# Nanobody substitutions at the PilP interface

The target is the pilus assembly protein PilP from Rhodobacterales.

Target sequence: MTTDTPTNVAASATMPDMLSLQNLAVIGVMMGQDAPAALIRSRRGDIARVTTGETAFGVTISAIDAAQVVLTDRAGTQHVLMVPGR

Starting nanobody, numbered sequentially rather than by an antibody scheme: QVQLVESGGGSAQPGGSLRLSCAVSGSTSNVAIVGWFRQAPGKQRELVARIFVGFRMTNYADSVKGRFTISRDNGWNTVYLQSNSLKPEDSAVYYCNVMLARTTMGKGNKYWGQGTQVTVSS

The predicted pose of the binder on its target:
């Protein structure tokens, strides 16, 4: 079952995922002793900290490393974003 | 700027095997995902398998799990689909697909091959 948190604003189910994802970017990753986490910035400039398996801004984080983050959108399409400064 | 050359299609008997190849060339430094899709007449193109160049991660459609294996050579210049235990339902045109990594989300920058026919006799 879903464990979605109410703290993230998601586009309605009727909006195309591509429009809601425009300009979404990874602005950093944390690769310390804890599980890797990514900082994701939405089109509107909102920032969420997410680990693998968590959802923000209509995407689920599928993998994180120092260079790249894999995102899965609501349609199941996977995308790869580069981590800045890599 | 990315070129894709597919090969390895053809005819097979049920239970047989084919190995599809996708040679990837051109401006390849940002290639992030290489995948195989297929399309049967009158149906939508569907994912078969994909491999993530920067991770040791693969995804498979449920209909091919345990039968098909996606892999790549050491330089990721060629991506293979080993298609075992073929069924008549696997008959389709198989397309190689490349997706580039990007700094921001936007419209996808995808490249498609011309396709290779796989025909499994009924």
């Amino acid at each position: 079952m879903t464990t979605d948190t109410p703290t993230n604003v998601a586009a309605s189910a009727t909006m195309p995922d591509m429009l809601s994802l425009q300009n979404l970017a990874v602005i950093g990753v944390m690769m310390g002793q804890d599980a890797p986490a990514a900082l994701i910035r939405s089109r509107r400039g909102d920032i969420a900290r997410v680990t693998t398996g968590e959802t923000a801004f209509g995407v689920t984080i599928s993998a994180i490393d120092a260079a790249q983050v894999v995102l899965t959108d609501r349609a199941g399409t996977q995308h790869v974003l580069m981590v800045p400064g890599r | 700027q990315v070129q894709l050359v597919e090969s390895g299609g053809g005819s097979a008997q049920p239970g047989g095997s084919l190995r599809l190849s996708c040679a990837v060339s051109g401006s390849t430094s940002n290639v992030a995902i290489v995948g195989w899709f297929r399309q049967a007449p009158g149906k939508q193109r569907e994912l078969v398998a994909r491999i993530f160049v920067g991770f040791r991660m693969t995804n498979y459609a449920d209909s091919v799990k345990g039968r098909f294996t996606i892999s790549r050579d050491n330089g990721w210049n060629t991506v293979y689909l080993q298609s075992n235990s073929l069924k008549p339902e696997d008959s389709a045109v198989y397309y190689c697909n490349v997706m580039l990594a990007r700094t921001t989300m936007g419209k996808g920058n995808k490249y498609w091959g011309q396709g290779t026919q796989v025909t499994v006799s009924s």

All structures and binding outcomes here are computed predictions, not measurements.

## The loops around the target's N23 and V80

The first variant combines N59Y in CDR2 with T104I in CDR3. The binder's N59 grazes the target's Q78, and T104 rests against the target's N23. The predicted effect on affinity is negligible, so the starting design remains the running best. Y59 finds no steady partner, while I104 keeps the N23 contact. The binder's F55 and T103 pick up the target's I64 and M82, respectively, without evident benefit.

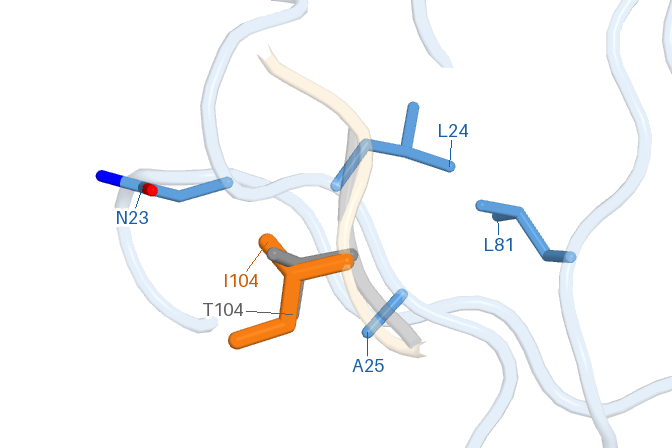
T104I beside N23, L24, A25 and L81, with the old side chain gray, the new one orange and target residues blue. In every panel, a dashed line is a polar contact in that particular model; the text follows the consensus of the predictions, so the two can differ.

A32L enlarges a CDR1 alanine that lies against the target's V80. This variant is predicted to bind more loosely and is set aside. It has no reliable modelled position on the target, perhaps because leucine needs more room than the site offers.

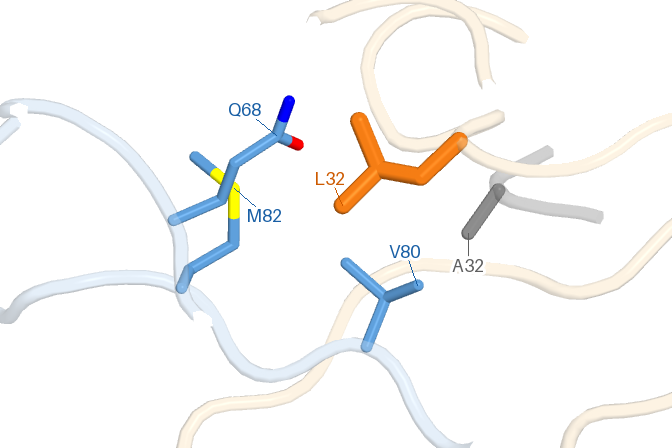
A32L with the target's Q68, V80 and M82.

A101L and T104Y change CDR3 residues that touch the target's V80 and N23, respectively. The variant is a stronger predicted binder and becomes the running best. L101 spans the target's V80, L81 and M82, Y104 reaches A25 as well as N23, and the binder's F55 gains I64. Greater nonpolar coverage probably helps, but neither substitution can be credited alone.

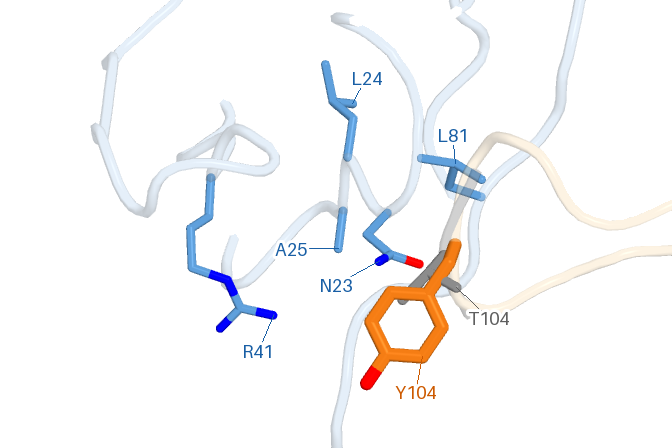
T104Y with the target's N23, L24, A25, R41 and L81.

G106S adds a side chain where CDR3 brushes the target's Q22. Introducing it leaves predicted affinity about the same, and glycine stays. S106 makes no lasting target contact, which may explain the indifference.

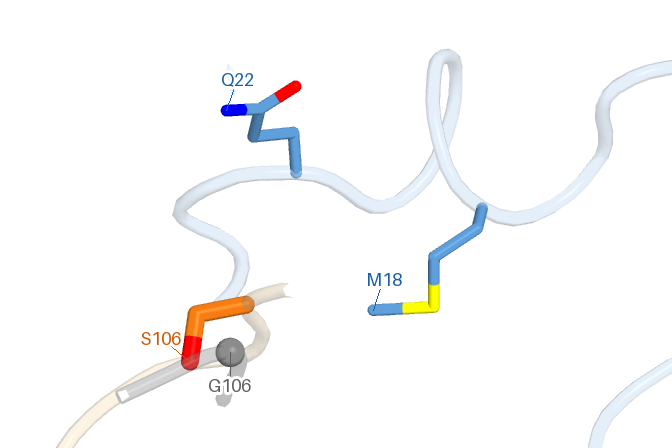
G106S with the target's M18 and Q22.

T103R replaces a CDR3 threonine only lightly in touch with the target's L24, A25, L81 and M82. The computed outcome is positive for binding, and R103 joins the running best. Arginine extends to the target's P84, suggesting that its length recruits surface beyond threonine's reach.

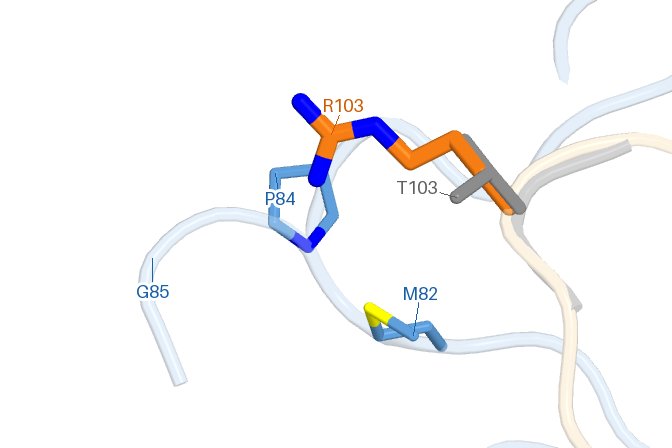
T103R with the target's M82, P84 and G85.

## CDR2 and CDR1 on the target's strands

F55G removes a CDR2 ring that covers the target's A63, I64, D65, Q68 and V70. For this binder, the substitution is predicted to hinder binding severely, so F55 stays. No dependable complex emerges. Glycine presumably leaves the patch uncovered and may also loosen the loop.

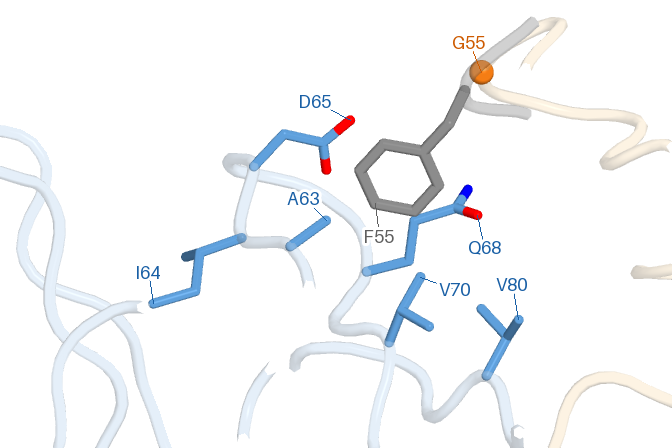
F55G overlaid on the earlier design's pose, with the target's A63, I64, D65, Q68, V70 and V80.

R50W alters a CDR2 arginine that skims the target's G76 and Q78. The expected effect on affinity is detrimental, and R50 is retained. Yet W50 both lies against Q78 and hydrogen-bonds to it, and the binder's F52 gains the target's V80. These added contacts do not explain the loss.

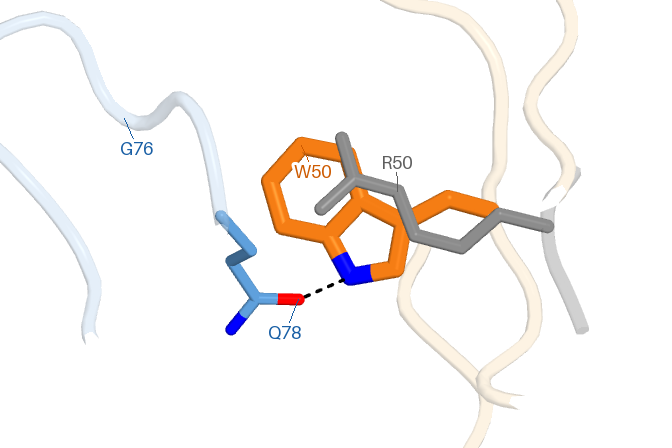
R50W with the target's G76 and Q78.

A32L is now tested alongside L101, R103 and Y104, with the alanine still against the target's V80. The variant is predicted to bind far more loosely and is discarded. Its placement is again uncertain, consistent with a space too tight for leucine in either background.

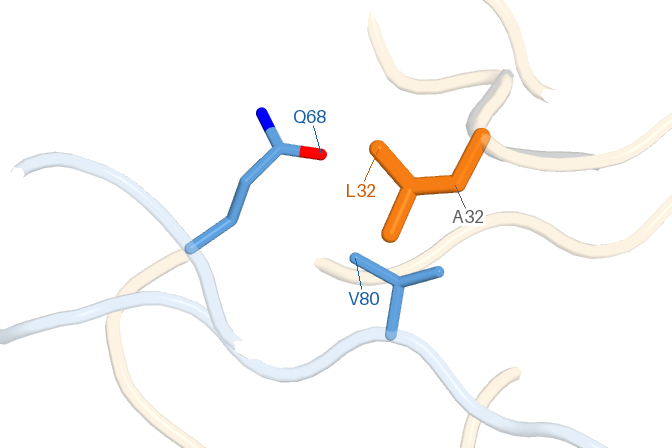
A32L overlaid on the earlier design's pose, with the target's Q68 and V80.

## CDR3 along the H79–M82 strand

R102I changes a residue whose backbone hydrogen-bonds to the backbone of the target's M82. Set against the running best, this variant is a much stronger predicted binder and takes its place. I102 forms backbone hydrogen bonds with both V80 and M82, and its side chain meets L81. The binder's I33 also gains the target's Q78, and R103 gains M82. Isoleucine branches at its β-carbon and favors an extended backbone, so it plausibly steadies the strand pairing while supplying a nonpolar contact.

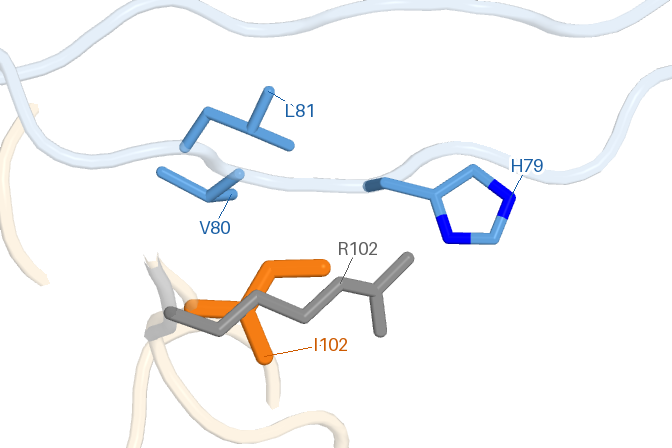
R102I with the target's H79, V80 and L81.

L101Y puts a ring in place of the leucine lying across the target's V80, L81 and M82. Predicted affinity is essentially unchanged, and L101 remains. Tyrosine keeps V80 and M82 and gives up L81, but touches and hydrogen-bonds to the target's Q68. The gain and loss may cancel.

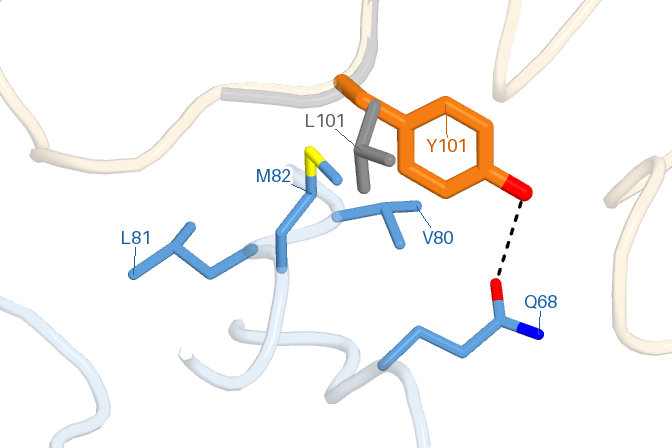
L101Y with the target's Q68, V80, L81 and M82.

N109D introduces a negative charge at a CDR3 position with no steady target partner. The computed result favors binding, and D109 is carried forward. It hydrogen-bonds to the target's H79, probably because a carboxylate is a better acceptor for histidine than asparagine's amide.

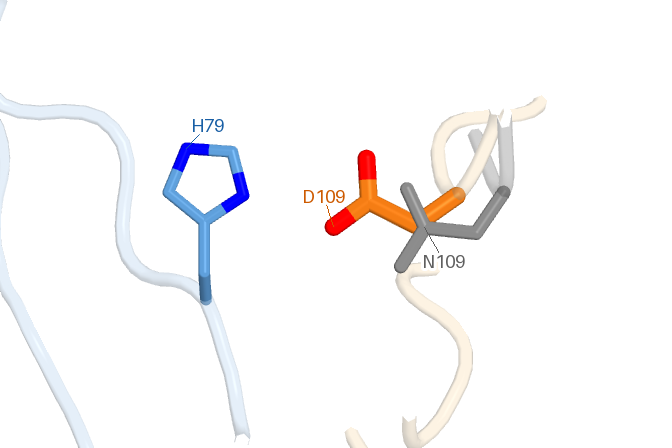
N109D with the target's H79.

I102M replaces the isoleucine that touches the target's L81 and pairs with the V80 and M82 backbone. The substitution is predicted to hinder binding, so I102 stays. Methionine keeps the backbone bonds but loses L81, while the binder's M99 and R103 lose the target's H79 and P84, respectively. A flexible, unbranched chain seems to hold the loop less well.

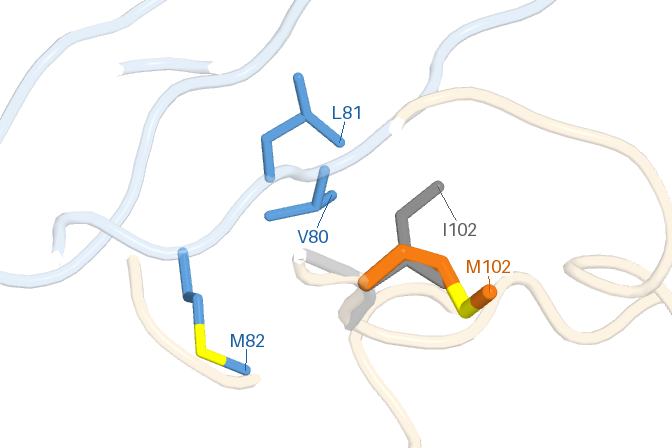
I102M with the target's V80, L81 and M82.

I102V and M105Q come together. The first shortens the side chain against the target's L81. The second alters a methionine nestled among the target's L21, L24, H79 and L81, with backbone bonds to N23 and L24. The predicted effect is strongly detrimental, and neither is kept. The complex cannot be modelled with confidence. A polar amide among leucines is a plausible cause, but valine's share is unknown.

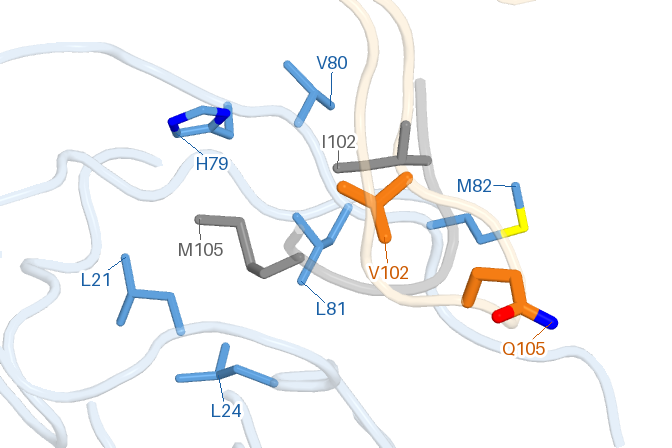
I102V and M105Q overlaid on the earlier design's pose, with the target's L21, L24, H79, V80, L81 and M82.

## CDR1 and CDR3 on neighboring surfaces

A32T adds a hydroxyl and a methyl group to the alanine facing the target's V80. The variant is expected to bind much more loosely, and A32 is kept. T32 still touches V80, but the binder's I33 loses the target's Q78. The binder's R103, which in the running best hydrogen-bonds to the target's V26 backbone and sits near the like-charged R41, loses both relationships. Even modest bulk here appears to shift the binder.

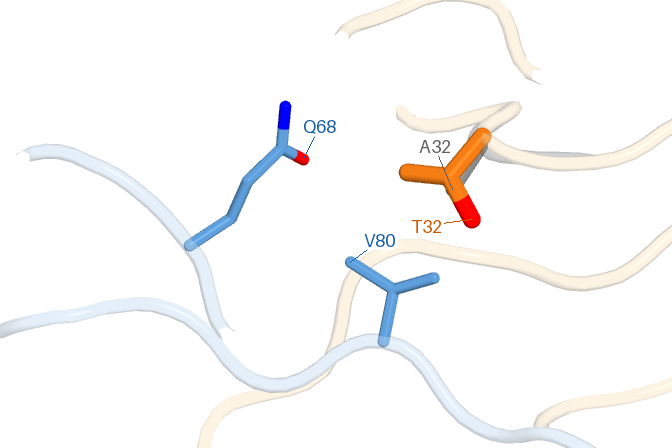
A32T with the target's Q68 and V80, the old binder overlaid on the new pose.

I102F places an aromatic ring where isoleucine meets the target's L81, beside the backbone pairing. This variant is a far weaker predicted binder and is dropped. F102 keeps the M82 backbone bond but loses the V80 bond and the L81 contact. Although the binder's F52 gains V80, its I33, M99 and R103 lose the target's Q78, H79 and V26, respectively. The ring probably disturbs the strand pairing.

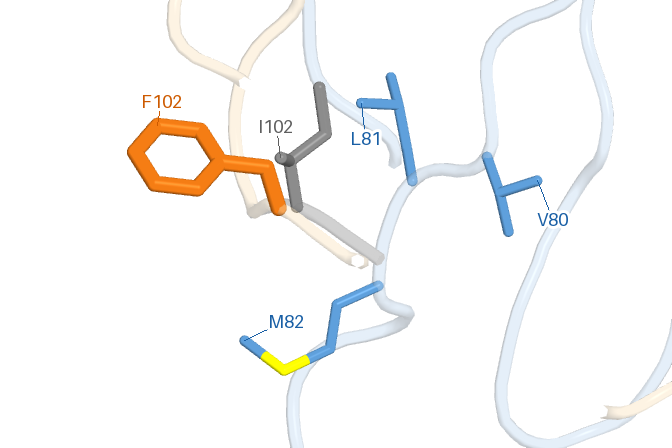
I102F with the target's V80, L81 and M82.

Y104F removes the hydroxyl from the tyrosine resting on the target's N23 and A25. This leaves predicted affinity much as it was, and Y104 stays. Phenylalanine keeps both contacts, so the hydroxyl appears dispensable.

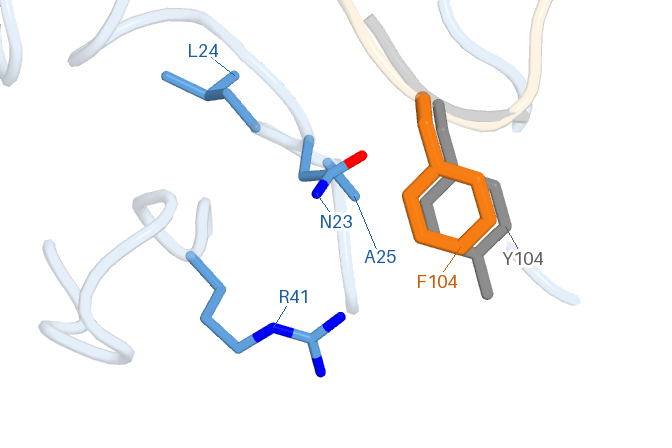
Y104F with the target's N23, L24, A25 and R41.

I102Y swaps the isoleucine against the target's L81 for a hydroxyl-bearing ring. The computed outcome is strongly negative for binding, and I102 is retained. Y102 touches the target's L81 and H79 and hydrogen-bonds to H79. However, the V80 backbone bond disappears, along with the same I33, M99 and R103 contacts lost with phenylalanine. New side-chain contacts apparently cannot repay a disturbed pairing.

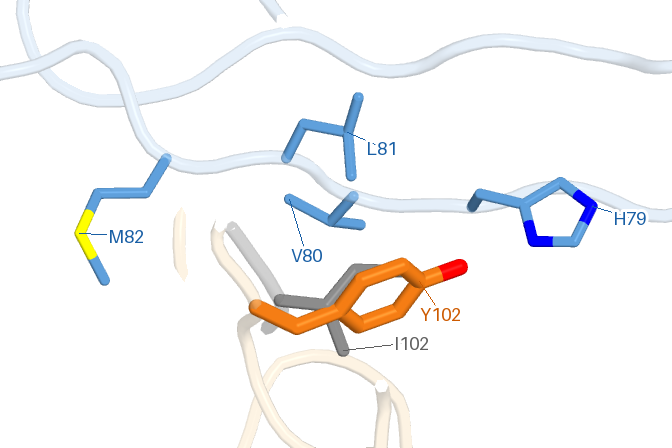
I102Y with the target's H79, V80, L81 and M82.

## CDR2 at Q78 and the A63–V70 patch

R50G is paired with N59Y. In the running best, R50 now lies against the target's Q78 and hydrogen-bonds to it, while N59 only grazes it. The pair is predicted to hinder binding greatly and is set aside, with no trustworthy arrangement of the complex. Because N59Y was tolerated in an earlier combination, suspicion falls on losing arginine, though this variant does not isolate it.

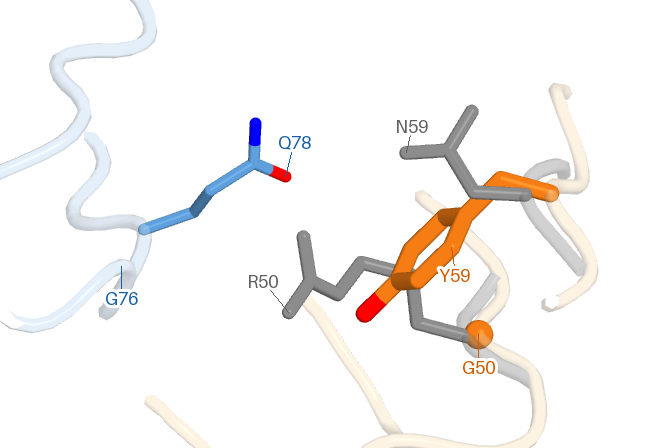
R50G and N59Y overlaid on the earlier design's pose, with the target's G76 and Q78.

F55L exchanges the ring covering the target's A63, I64, D65, Q68 and V70 for a smaller nonpolar group. Little effect on affinity is expected, and F55 remains. L55 keeps D65, Q68 and V70, while the binder's M57 takes over A63 and L101 reaches Q68. Given the glycine result, this site seems to need nonpolar bulk but not necessarily a ring.

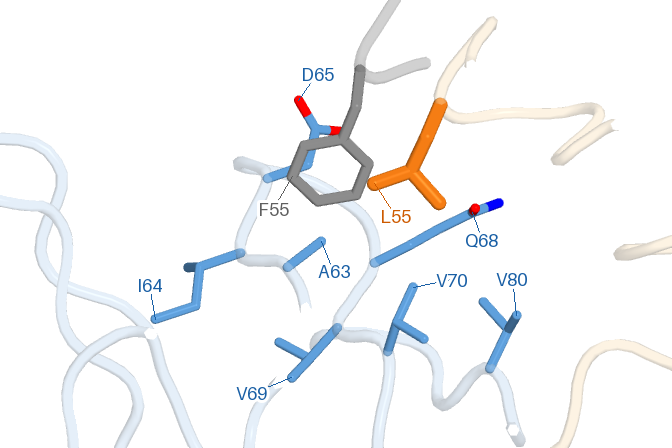
F55L with the target's A63, I64, D65, Q68, V69, V70 and V80.

## What PilP asks of a binder

The best design carries A101L, R102I, T103R, Y104 in place of threonine, and N109D. Its interface is modelled with confidence, and it is predicted to bind far more strongly than the starting nanobody.

Final sequence: QVQLVESGGGSAQPGGSLRLSCAVSGSTSNVAIVGWFRQAPGKQRELVARIFVGFRMTNYADSVKGRFTISRDNGWNTVYLQSNSLKPEDSAVYYCNVMLLIRYMGKGDKYWGQGTQVTVSS

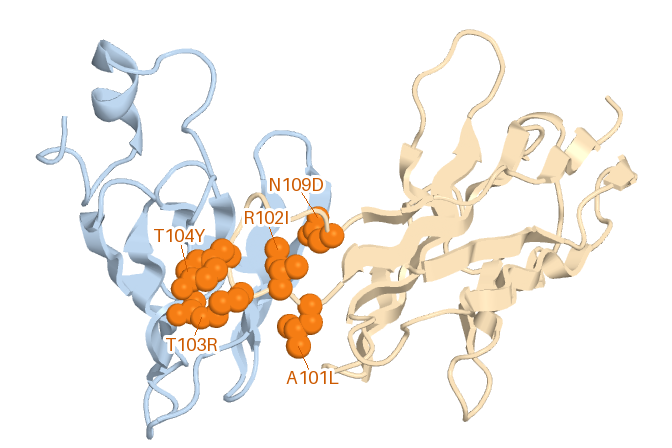
The final complex, with the target pale blue, the binder pale orange and side chains that differ from the start as orange spheres.

The predictions favor a CDR3 that pairs with the backbone of the target's V80 and M82, with isoleucine at binder position 102 against L81. Around this anchor they favor leucine or tyrosine at 101, a long arginine at 103 reaching the target's P84, and aspartate at 109 for the target's H79. Tyrosine and phenylalanine serve equally at 104. The binder's M105 sits among the target's leucines and is prudent to keep, although it is never changed alone.

Outside CDR3, the predictions favor a small alanine at 32 against the target's V80, arginine at 50 beside Q78, and phenylalanine or leucine at 55 over the patch around V70. They disfavor leucine or threonine at 32, methionine or aromatic rings at 102, tryptophan at 50 and glycine at 55. An added contact is no guarantee of better predicted binding, especially when it comes at the cost of the backbone pairing.